Scientist: The target is a DP-EP family protein from an unclassified Pseudoalteromonas, and the sequence may be only one domain of it.
Target sequence: MTTVDNNQLIKFSVNVTINENDEAVFKYTENGHEVSGGGEVTVPNTHGVYTLDEETLKRGFYFVGAELSGPIVEDFSFKIINGGQSIVVVDSNKNAGDLCLQFIVAIPTIQKYISADPQVRNEPR
Starting antibody Fv, heavy chain (HC) first, then light chain (LC): VH: EVQLQQSGPELVKPGASVKMSCKASGYTSTIGIIHWNKQSHGKSLEWIGYILSSINRTGYNHKFKGKATLTVDKSSSTAYMDVRTLTSEDSAVYYCGRPYGLEGFYWGQGTTLTVSS VL: DVLMTQTPLSLPVSLGDQASISCRSSQTLLFDKGNYLLEWYLQKPGQSPKLLIYKASNRASGVPDRFSGSGSGTDFTLKISRVEAEDLGVYYCFQRVQLPITFGGGTKLEIK

Here is the predicted structure of the unmutated complex.
């Protein structure tokens, strides 16, 4: 798998809960520390791997897709893997600008939910 | 608001298969997530499984794995359940249901299956 | 699997009586932040189940206020303050906190 060998790979653990307003709340951790799940990207072909944590999987959540919005949407693609337990986001980082990355998850007994975050900013060099 | 219209009653012989349908209509244009339940006469309901139409993901109660098969046709907003190798124990009313958040399920009217030898 | 134990199985009443139905689960039905995914349904003969109570204590739209749900953790109750003829039928509790979805055995509310 050559893409991982030549490019930045960032792994996130994702916790999803449902608040009192029936909205999904996403929290991201990297190496045990809470992070935004996004940020500045300066490396071409950066791969973000977002994996639902055990608590979230026990609640019944699975990734079903993502919605991308903003001026640099053409830099991004995604693929759902491990039966919806993970989503891989690939950012070519060809164009400077901002992107809103919204994950779509579902609980089969409840409904689909969409995230409010993360935000990604591309700064190609 | 959301209506689930199920196919009509079925009278079949043991050993046959049957395919029943559940069509979503009304406020939403997508079928979403459809669950199937079995209710034998005079008994409570048993959950069979679900299908998540956007990615064709299914989950089955282990009791029904290999017995029931769930599919969906997105273009017609119709979910299907195939029940194979019918016996008299498969005689029941079968309900489809669609969850709506934390506030419950919309239920179809049920399909009565009678397996008569 | 979450075992749902519903009592009584049969509840004979006179019209105007109070009625109380119990549902116990083999493990907590807490989903998150006080949300218990426990629902109560009424099924009349030849009909699909109709929602009465969701999240243990919230009445569904159009359900009369003589119906109330309560409970937490593993122990839940449906109460009817004054039984009317339209309330007769079979009541089910239902959990969807995890798969497989499981149902109580039902309580038949019927005239003495």
The structures and the outcomes here are all computed: binding is judged from modelled complexes and how well their interfaces score, and none of it is measured. Counting straight along each chain, what does HC I33L in CDR-H1 do?

Colleague: Predicted binding is reduced, so I33 stays. In the starting design, I33 packs against target P108 and Q111. With leucine there, the model no longer settles on a trustworthy arrangement, so there are no new contacts to compare. The two side chains are equally greasy and equal in size, so the difference is probably one of shape.

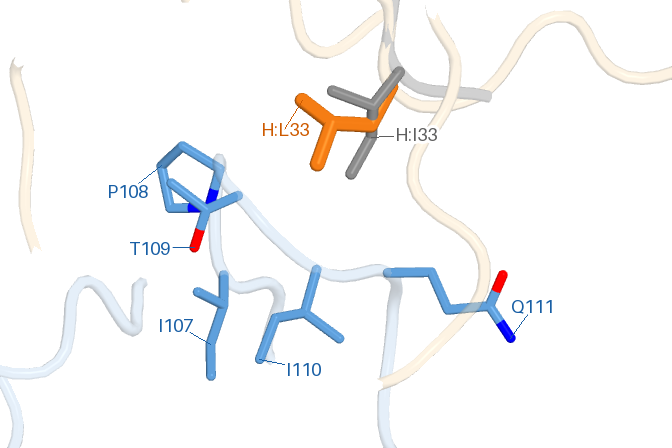
HC I33L near target residues I107 to Q111, with the old side chain in gray, the new one in orange and the target in blue. Only one of the repeated predictions is pictured each time, with dashes for its possible hydrogen bonds; the text goes by what most predictions agree on, which may be fewer bonds.

Scientist: Next is HC P99I in CDR-H3, which trades a rigid ring for a flexible, greasy chain.

Colleague: Predicted affinity falls a long way, and P99 is kept. The proline rests against target T109 and I110. The isoleucine variant gives no dependable pose, so its contacts can't be read. Isoleucine is at least as hydrophobic, so greasiness alone doesn't seem to be enough here; the proline's stiffness may matter.

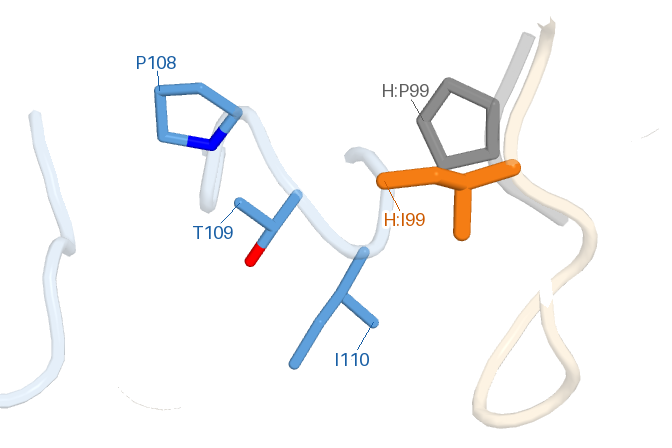
HC P99I, the variant laid onto the earlier design's pose, near target P108, T109 and I110.

Scientist: Now two mutations together: HC G101Q in CDR-H3 and LC F31D in CDR-L1.

Colleague: The pair lowers predicted binding, and neither is carried forward. G101 shares a backbone-to-backbone hydrogen bond with target I110, while LC F31 lies against target I18, R59, I107 and I110. The double variant has no reliable pose. A charged aspartate probably suits that largely greasy patch badly, but the two mutations came together, so the loss can't be assigned to either.

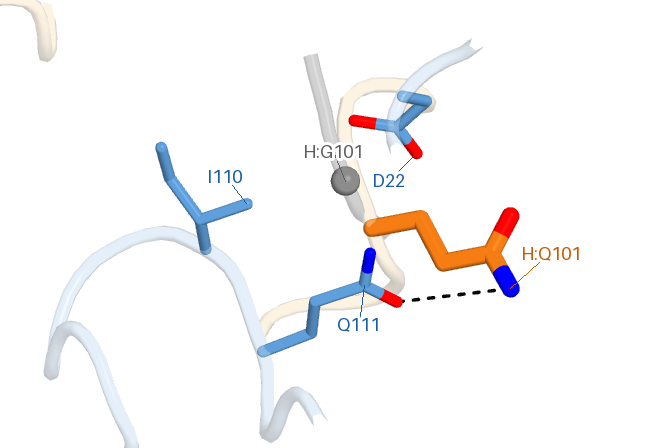
HC G101Q near target D22, I110 and Q111.

Scientist: What about HC S54T in CDR-H2? It keeps the hydroxyl and adds a methyl group.

Colleague: Predicted binding is improved, so T54 joins the best design so far. The contacts don't say why: serine and threonine both make only marginal contact with target V64 and K112. The extra methyl may help next to a valine, but that is a guess.

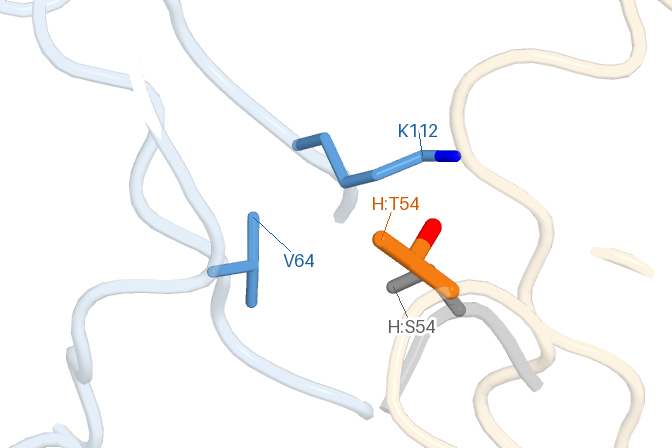
HC S54T near target V64 and K112.

Scientist: With T54 in place, two greasy residues become acidic: HC I31D in CDR-H1 and HC L52D in CDR-H2.

Colleague: Predicted affinity rises, and both aspartates are kept. I31 had no steady partner on the target; D31 now sits at the edge of K112. L52 had been packing on target V64, whereas D52 hydrogen-bonds to Y62 and packs on it. Elsewhere, HC H35 and LC L99 gain packing on P108, while LC F31 loses I18. An acid near a lysine and a polar partner for a tyrosine are both plausible gains, though this variant can't separate them.

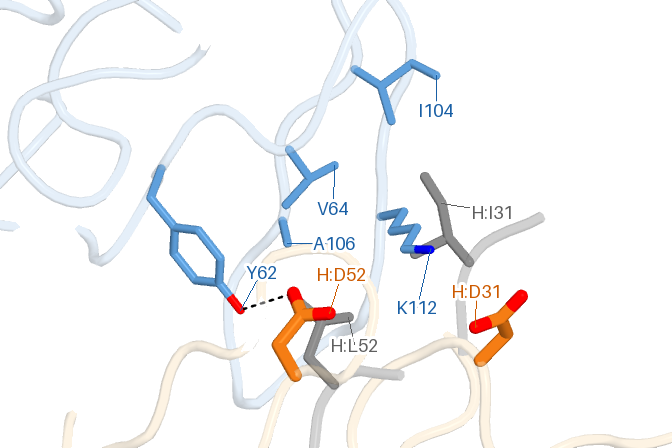
HC I31D and L52D near target Y62, V64, I104, A106 and K112.

Scientist: Then HC L102I in CDR-H3, another swap between two greasy isomers.

Colleague: This one is heavily penalised: predicted binding is much reduced, and L102 remains. The leucine packs on target D22 and I110, and the isoleucine variant yields no confident arrangement to set beside it. Since the two are equally hydrophobic, isoleucine's branching closer to the backbone is a likely culprit.

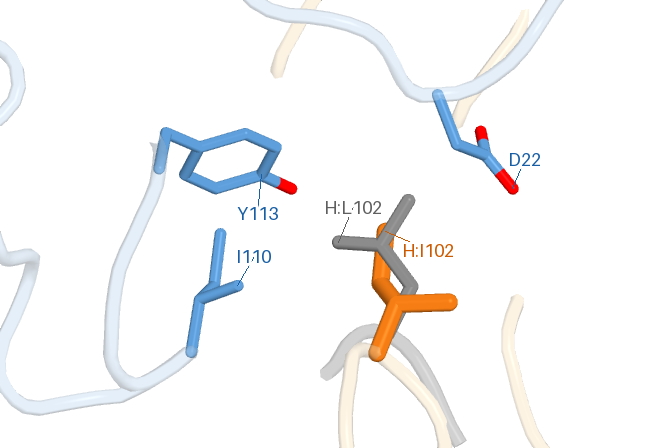
HC L102I, the variant laid onto the earlier design's pose, near target D22, I110 and Y113.

Scientist: Another pair: HC D52L, which puts back the original leucine in CDR-H2, and HC G101M in CDR-H3.

Colleague: Predicted affinity drops sharply, so D52 and G101 both stay. L52 gives up the hydrogen bond and packing with target Y62 and goes back to V64; nearby, HC I55 also loses Y62. M101 keeps the backbone bond to I110 and even gains packing on Q111. The visible losses are around Y62, which points towards position 52, but the pair leaves that unproven.

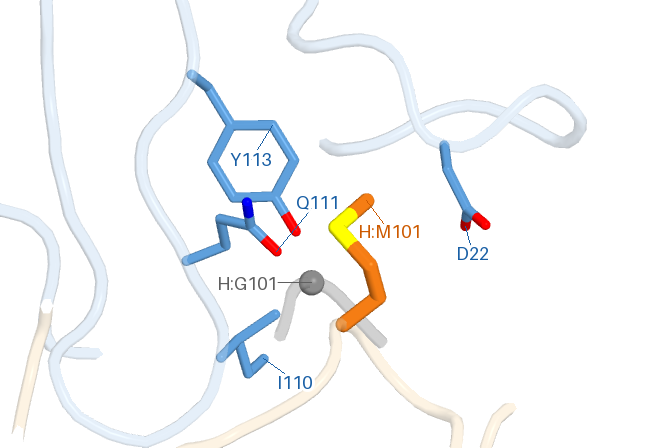
HC G101M near target D22, I110, Q111 and Y113.

Scientist: Two basic residues next: HC R57Q in CDR-H2 and LC K55R in CDR-L2.

Colleague: Predicted binding is reduced, and neither mutation is adopted. R57 packs on target Y62 and its side chain hydrogen-bonds to the backbone of G83; Q57 only grazes both. LC K55 forms a salt bridge with target D22, and R55 finds no steady partner despite having the same charge. LC F31 regains I18, which doesn't make up for the rest. Glutamine is shorter than arginine and uncharged, which may explain part of the loss.

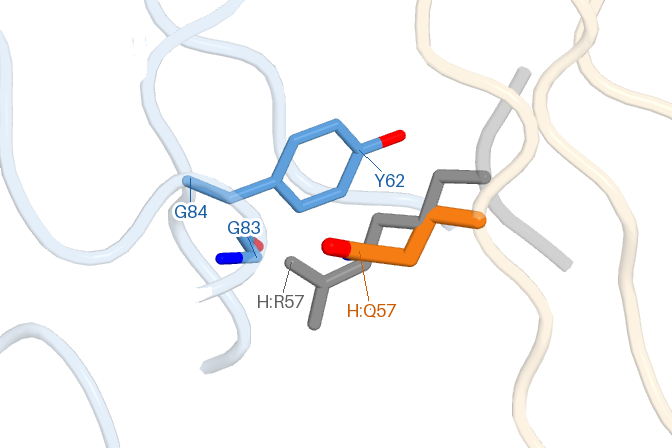
HC R57Q near target Y62, G83 and G84.

Scientist: Now two greasy residues are cut down: HC I55A in CDR-H2 and LC I101S in CDR-L3.

Colleague: The pair costs a great deal of predicted affinity, so both isoleucines stay. I55 packs on target Y62 and V64, while A55 has only faint contact with D22 and Y113. LC I101 packs on T109, and S101 holds nothing steadily. The whole pose shifts, and HC T54 loses a hydrogen bond to K112. Losing hydrophobic bulk in two places is the likely problem, with the shares unknown.

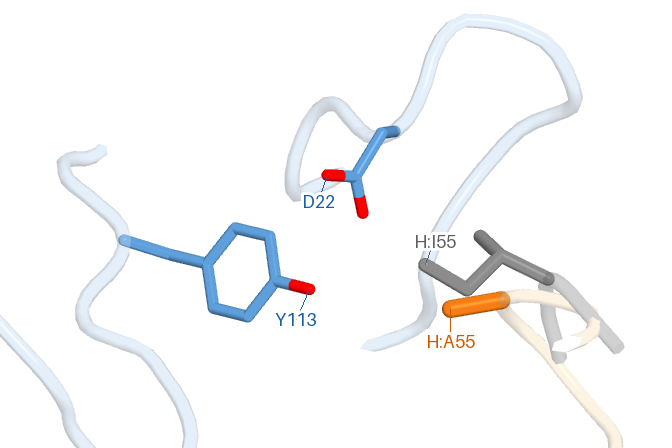
HC I55A, the old binder laid onto the new pose, near target D22 and Y113.

Scientist: HC G32Y in CDR-H1 goes the other way, putting a large aromatic ring where there was no side chain.

Colleague: Predicted binding falls steeply, and G32 is retained. The glycine has only slight contact with target Q111 and K112. Y32 has no lasting contact at all, and the antibody is modelled in a different pose. The likeliest reading is that the added bulk doesn't fit the original arrangement.

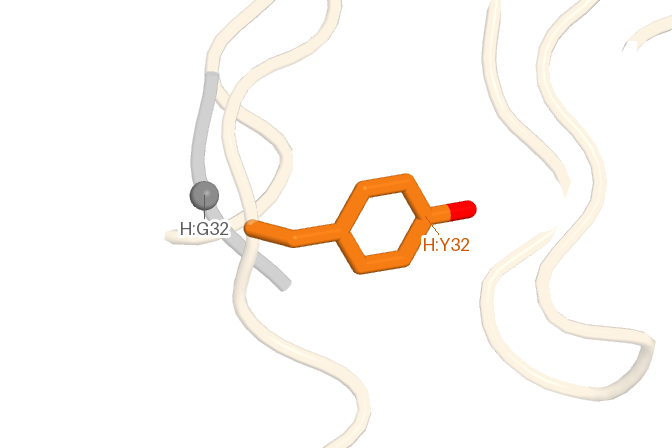
HC G32Y, the old binder laid onto the new pose, with no target residue close enough to be drawn.

Scientist: On the light chain, D32G in CDR-L1 removes a charged side chain altogether.

Colleague: Predicted binding is improved, and G32 enters the best design so far. That is surprising from the residue's own contacts: D32 packs on target T17 and its side chain hydrogen-bonds to the backbone of I18, while G32 only brushes I18. Elsewhere, HC I55 gains I80 and LC F31 gains I18, but HC H35 and LC L99 lose their packing on P108. With gains and losses this mixed, the contacts don't settle the reason.

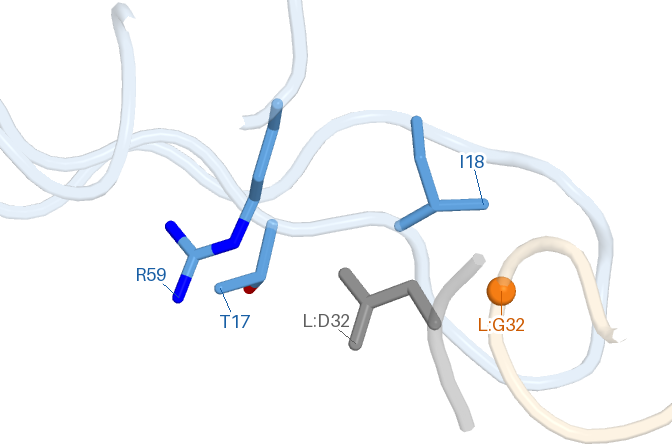
LC D32G near target T17, I18 and R59.

Scientist: Back to CDR-H2, with a single mutation this time: HC D52V.

Colleague: Predicted affinity falls far, so D52 is kept. V52 loses the hydrogen bond and packing with target Y62 and packs on V64 instead. Its neighbours suffer too: T54 loses both its packing on V64 and its hydrogen bond to K112, and I55 lets go of Y62. Nothing else changed, so this loss does belong to position 52. A polar, acidic side chain beside the tyrosine seems to be worth more than another greasy one on V64.

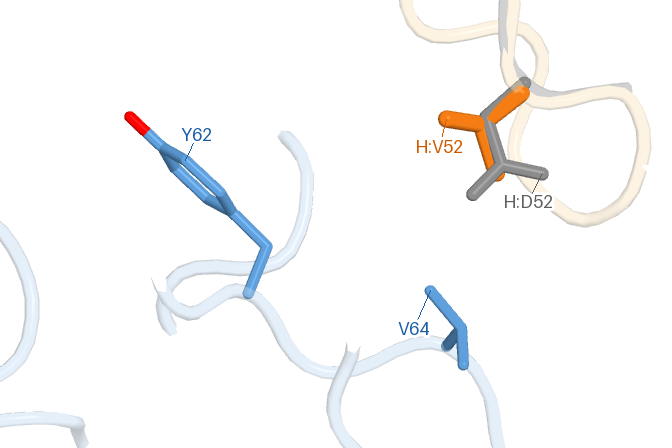
HC D52V near target Y62 and V64.

Scientist: Next, HC R57Y in CDR-H2 comes with LC L99Q in CDR-L3.

Colleague: Together they reduce predicted binding, and neither is taken up. Y57 drops the packing on target Y62 and the hydrogen bond to the G83 backbone, leaving a weak touch on G83. LC L99 packs on T109, where Q99 has only light contact with P108 and T109. Further off, HC I55 loses I80, HC L102 loses I110 and LC R96 loses its packing on T109. Tyrosine's aromatic ring doesn't replace what the long, charged arginine does, though the glutamine may share the blame.

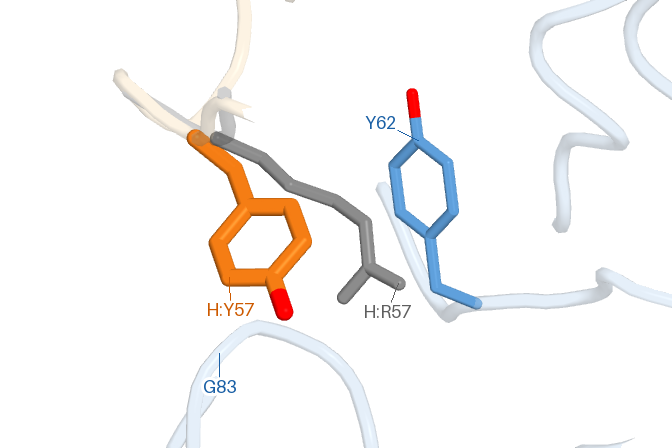
HC R57Y near target Y62 and G83.

Scientist: HC position 102 in CDR-H3 comes up again, now as L102Q, which makes it polar.

Colleague: Predicted binding is essentially unchanged, so the best design so far keeps its leucine. Q102 gives up the packing on target I110 but still packs on D22 and adds a hydrogen bond to it. One kind of contact probably pays for the other. Glutamine, like leucine, isn't branched right next to the backbone, which fits the idea that isoleucine fails there on shape.

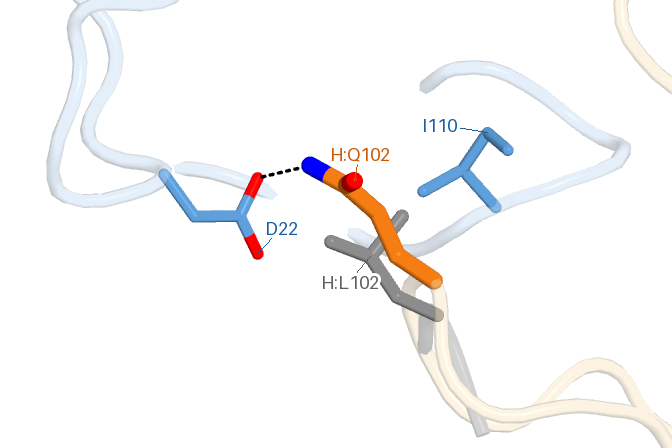
HC L102Q near target D22 and I110.

Scientist: And LC F31Y in CDR-L1, which keeps the ring and adds a hydroxyl?

Colleague: It makes no real difference to predicted affinity, and F31 stays. Y31 packs on the same target residues, I18, I107 and I110, and picks up a hydrogen bond to Y113. The shared aromatic ring probably does most of the work, since the extra bond brings no predicted gain.

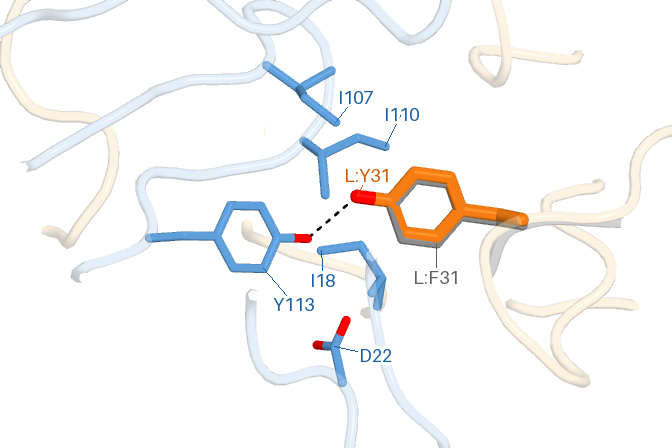
LC F31Y near target I18, D22, I107, I110 and Y113.

Scientist: Two neighbours in CDR-L1 now: LC G32Q and LC K33E.

Colleague: Predicted binding is much reduced, and both are left out. Q32 does gain side-chain hydrogen bonds to the backbone of target F63 and G83, but in a different pose. K33 packs on N19 and E20, and E33 has no steady contact. Putting a negative charge near target E20 is probably unfavourable, although the pair hides how much each mutation costs.

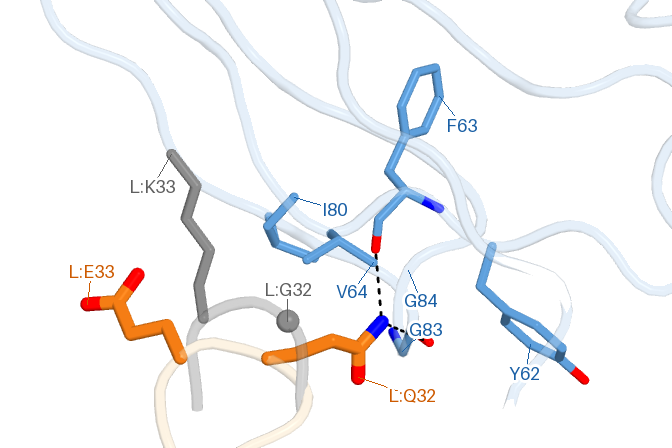
LC G32Q and K33E, the old binder laid onto the new pose, near target Y62, F63, V64, I80, G83 and G84.

Scientist: So which design comes out on top?

Colleague: The one carrying HC I31D, L52D and S54T with LC D32G. Its predicted binding is far better than the starting design's, and its interface is modelled with confidence.
Best design overall, HC then LC: VH: EVQLQQSGPELVKPGASVKMSCKASGYTSTDGIIHWNKQSHGKSLEWIGYIDSTINRTGYNHKFKGKATLTVDKSSSTAYMDVRTLTSEDSAVYYCGRPYGLEGFYWGQGTTLTVSS VL: DVLMTQTPLSLPVSLGDQASISCRSSQTLLFGKGNYLLEWYLQKPGQSPKLLIYKASNRASGVPDRFSGSGSGTDFTLKISRVEAEDLGVYYCFQRVQLPITFGGGTKLEIK

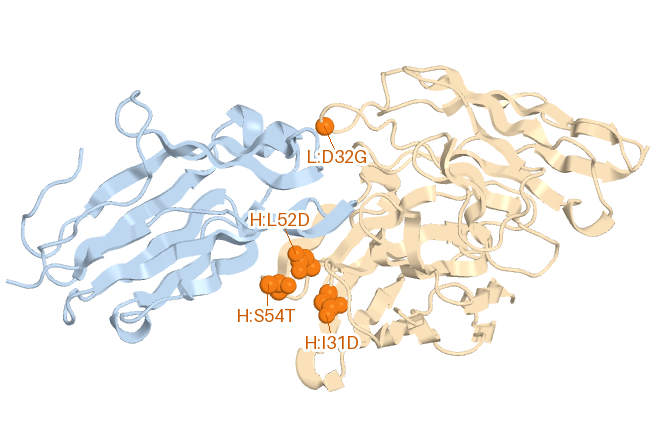
The whole final complex, target in pale blue and binder in pale orange, with the side chains that differ from the start as orange spheres.

Scientist: What does this target want from a binder?

Colleague: The predictions favor a greasy core with well-placed polar contacts around it. At the core, HC I33 and P99 and LC F31 cover target I18 and the stretch from I107 to Q111. Position 33 favors isoleucine over leucine, and 99 favors proline over isoleucine. LC 31 seems to want an aromatic ring: phenylalanine and tyrosine do equally well, while aspartate was tried only alongside another mutation. HC 102 accepts leucine or glutamine but not isoleucine.

Around Y62, V64 and G83, CDR-H2 does the work. The clearest lesson is aspartate at HC 52, since valine alone costs a lot. Threonine is favored over serine at 54. Arginine at 57 and a bulky greasy residue at 55 look valuable, but their replacements were all tested in pairs. D31 beside K112 is plausible for the same reason: it arrived together with D52.

Small residues matter too. HC G32 shouldn't become tyrosine, and HC G101 is best left alone, though its replacements were never tested singly. LC 32 favors glycine over aspartate, even at the price of a hydrogen bond. LC K33, beside E20, is better left positive than made acidic, again with the doubt of a paired test.

What to avoid, then, is swapping greasy residues as if their shapes were interchangeable, adding bulk at HC G32, or counting a new hydrogen bond as a sure gain.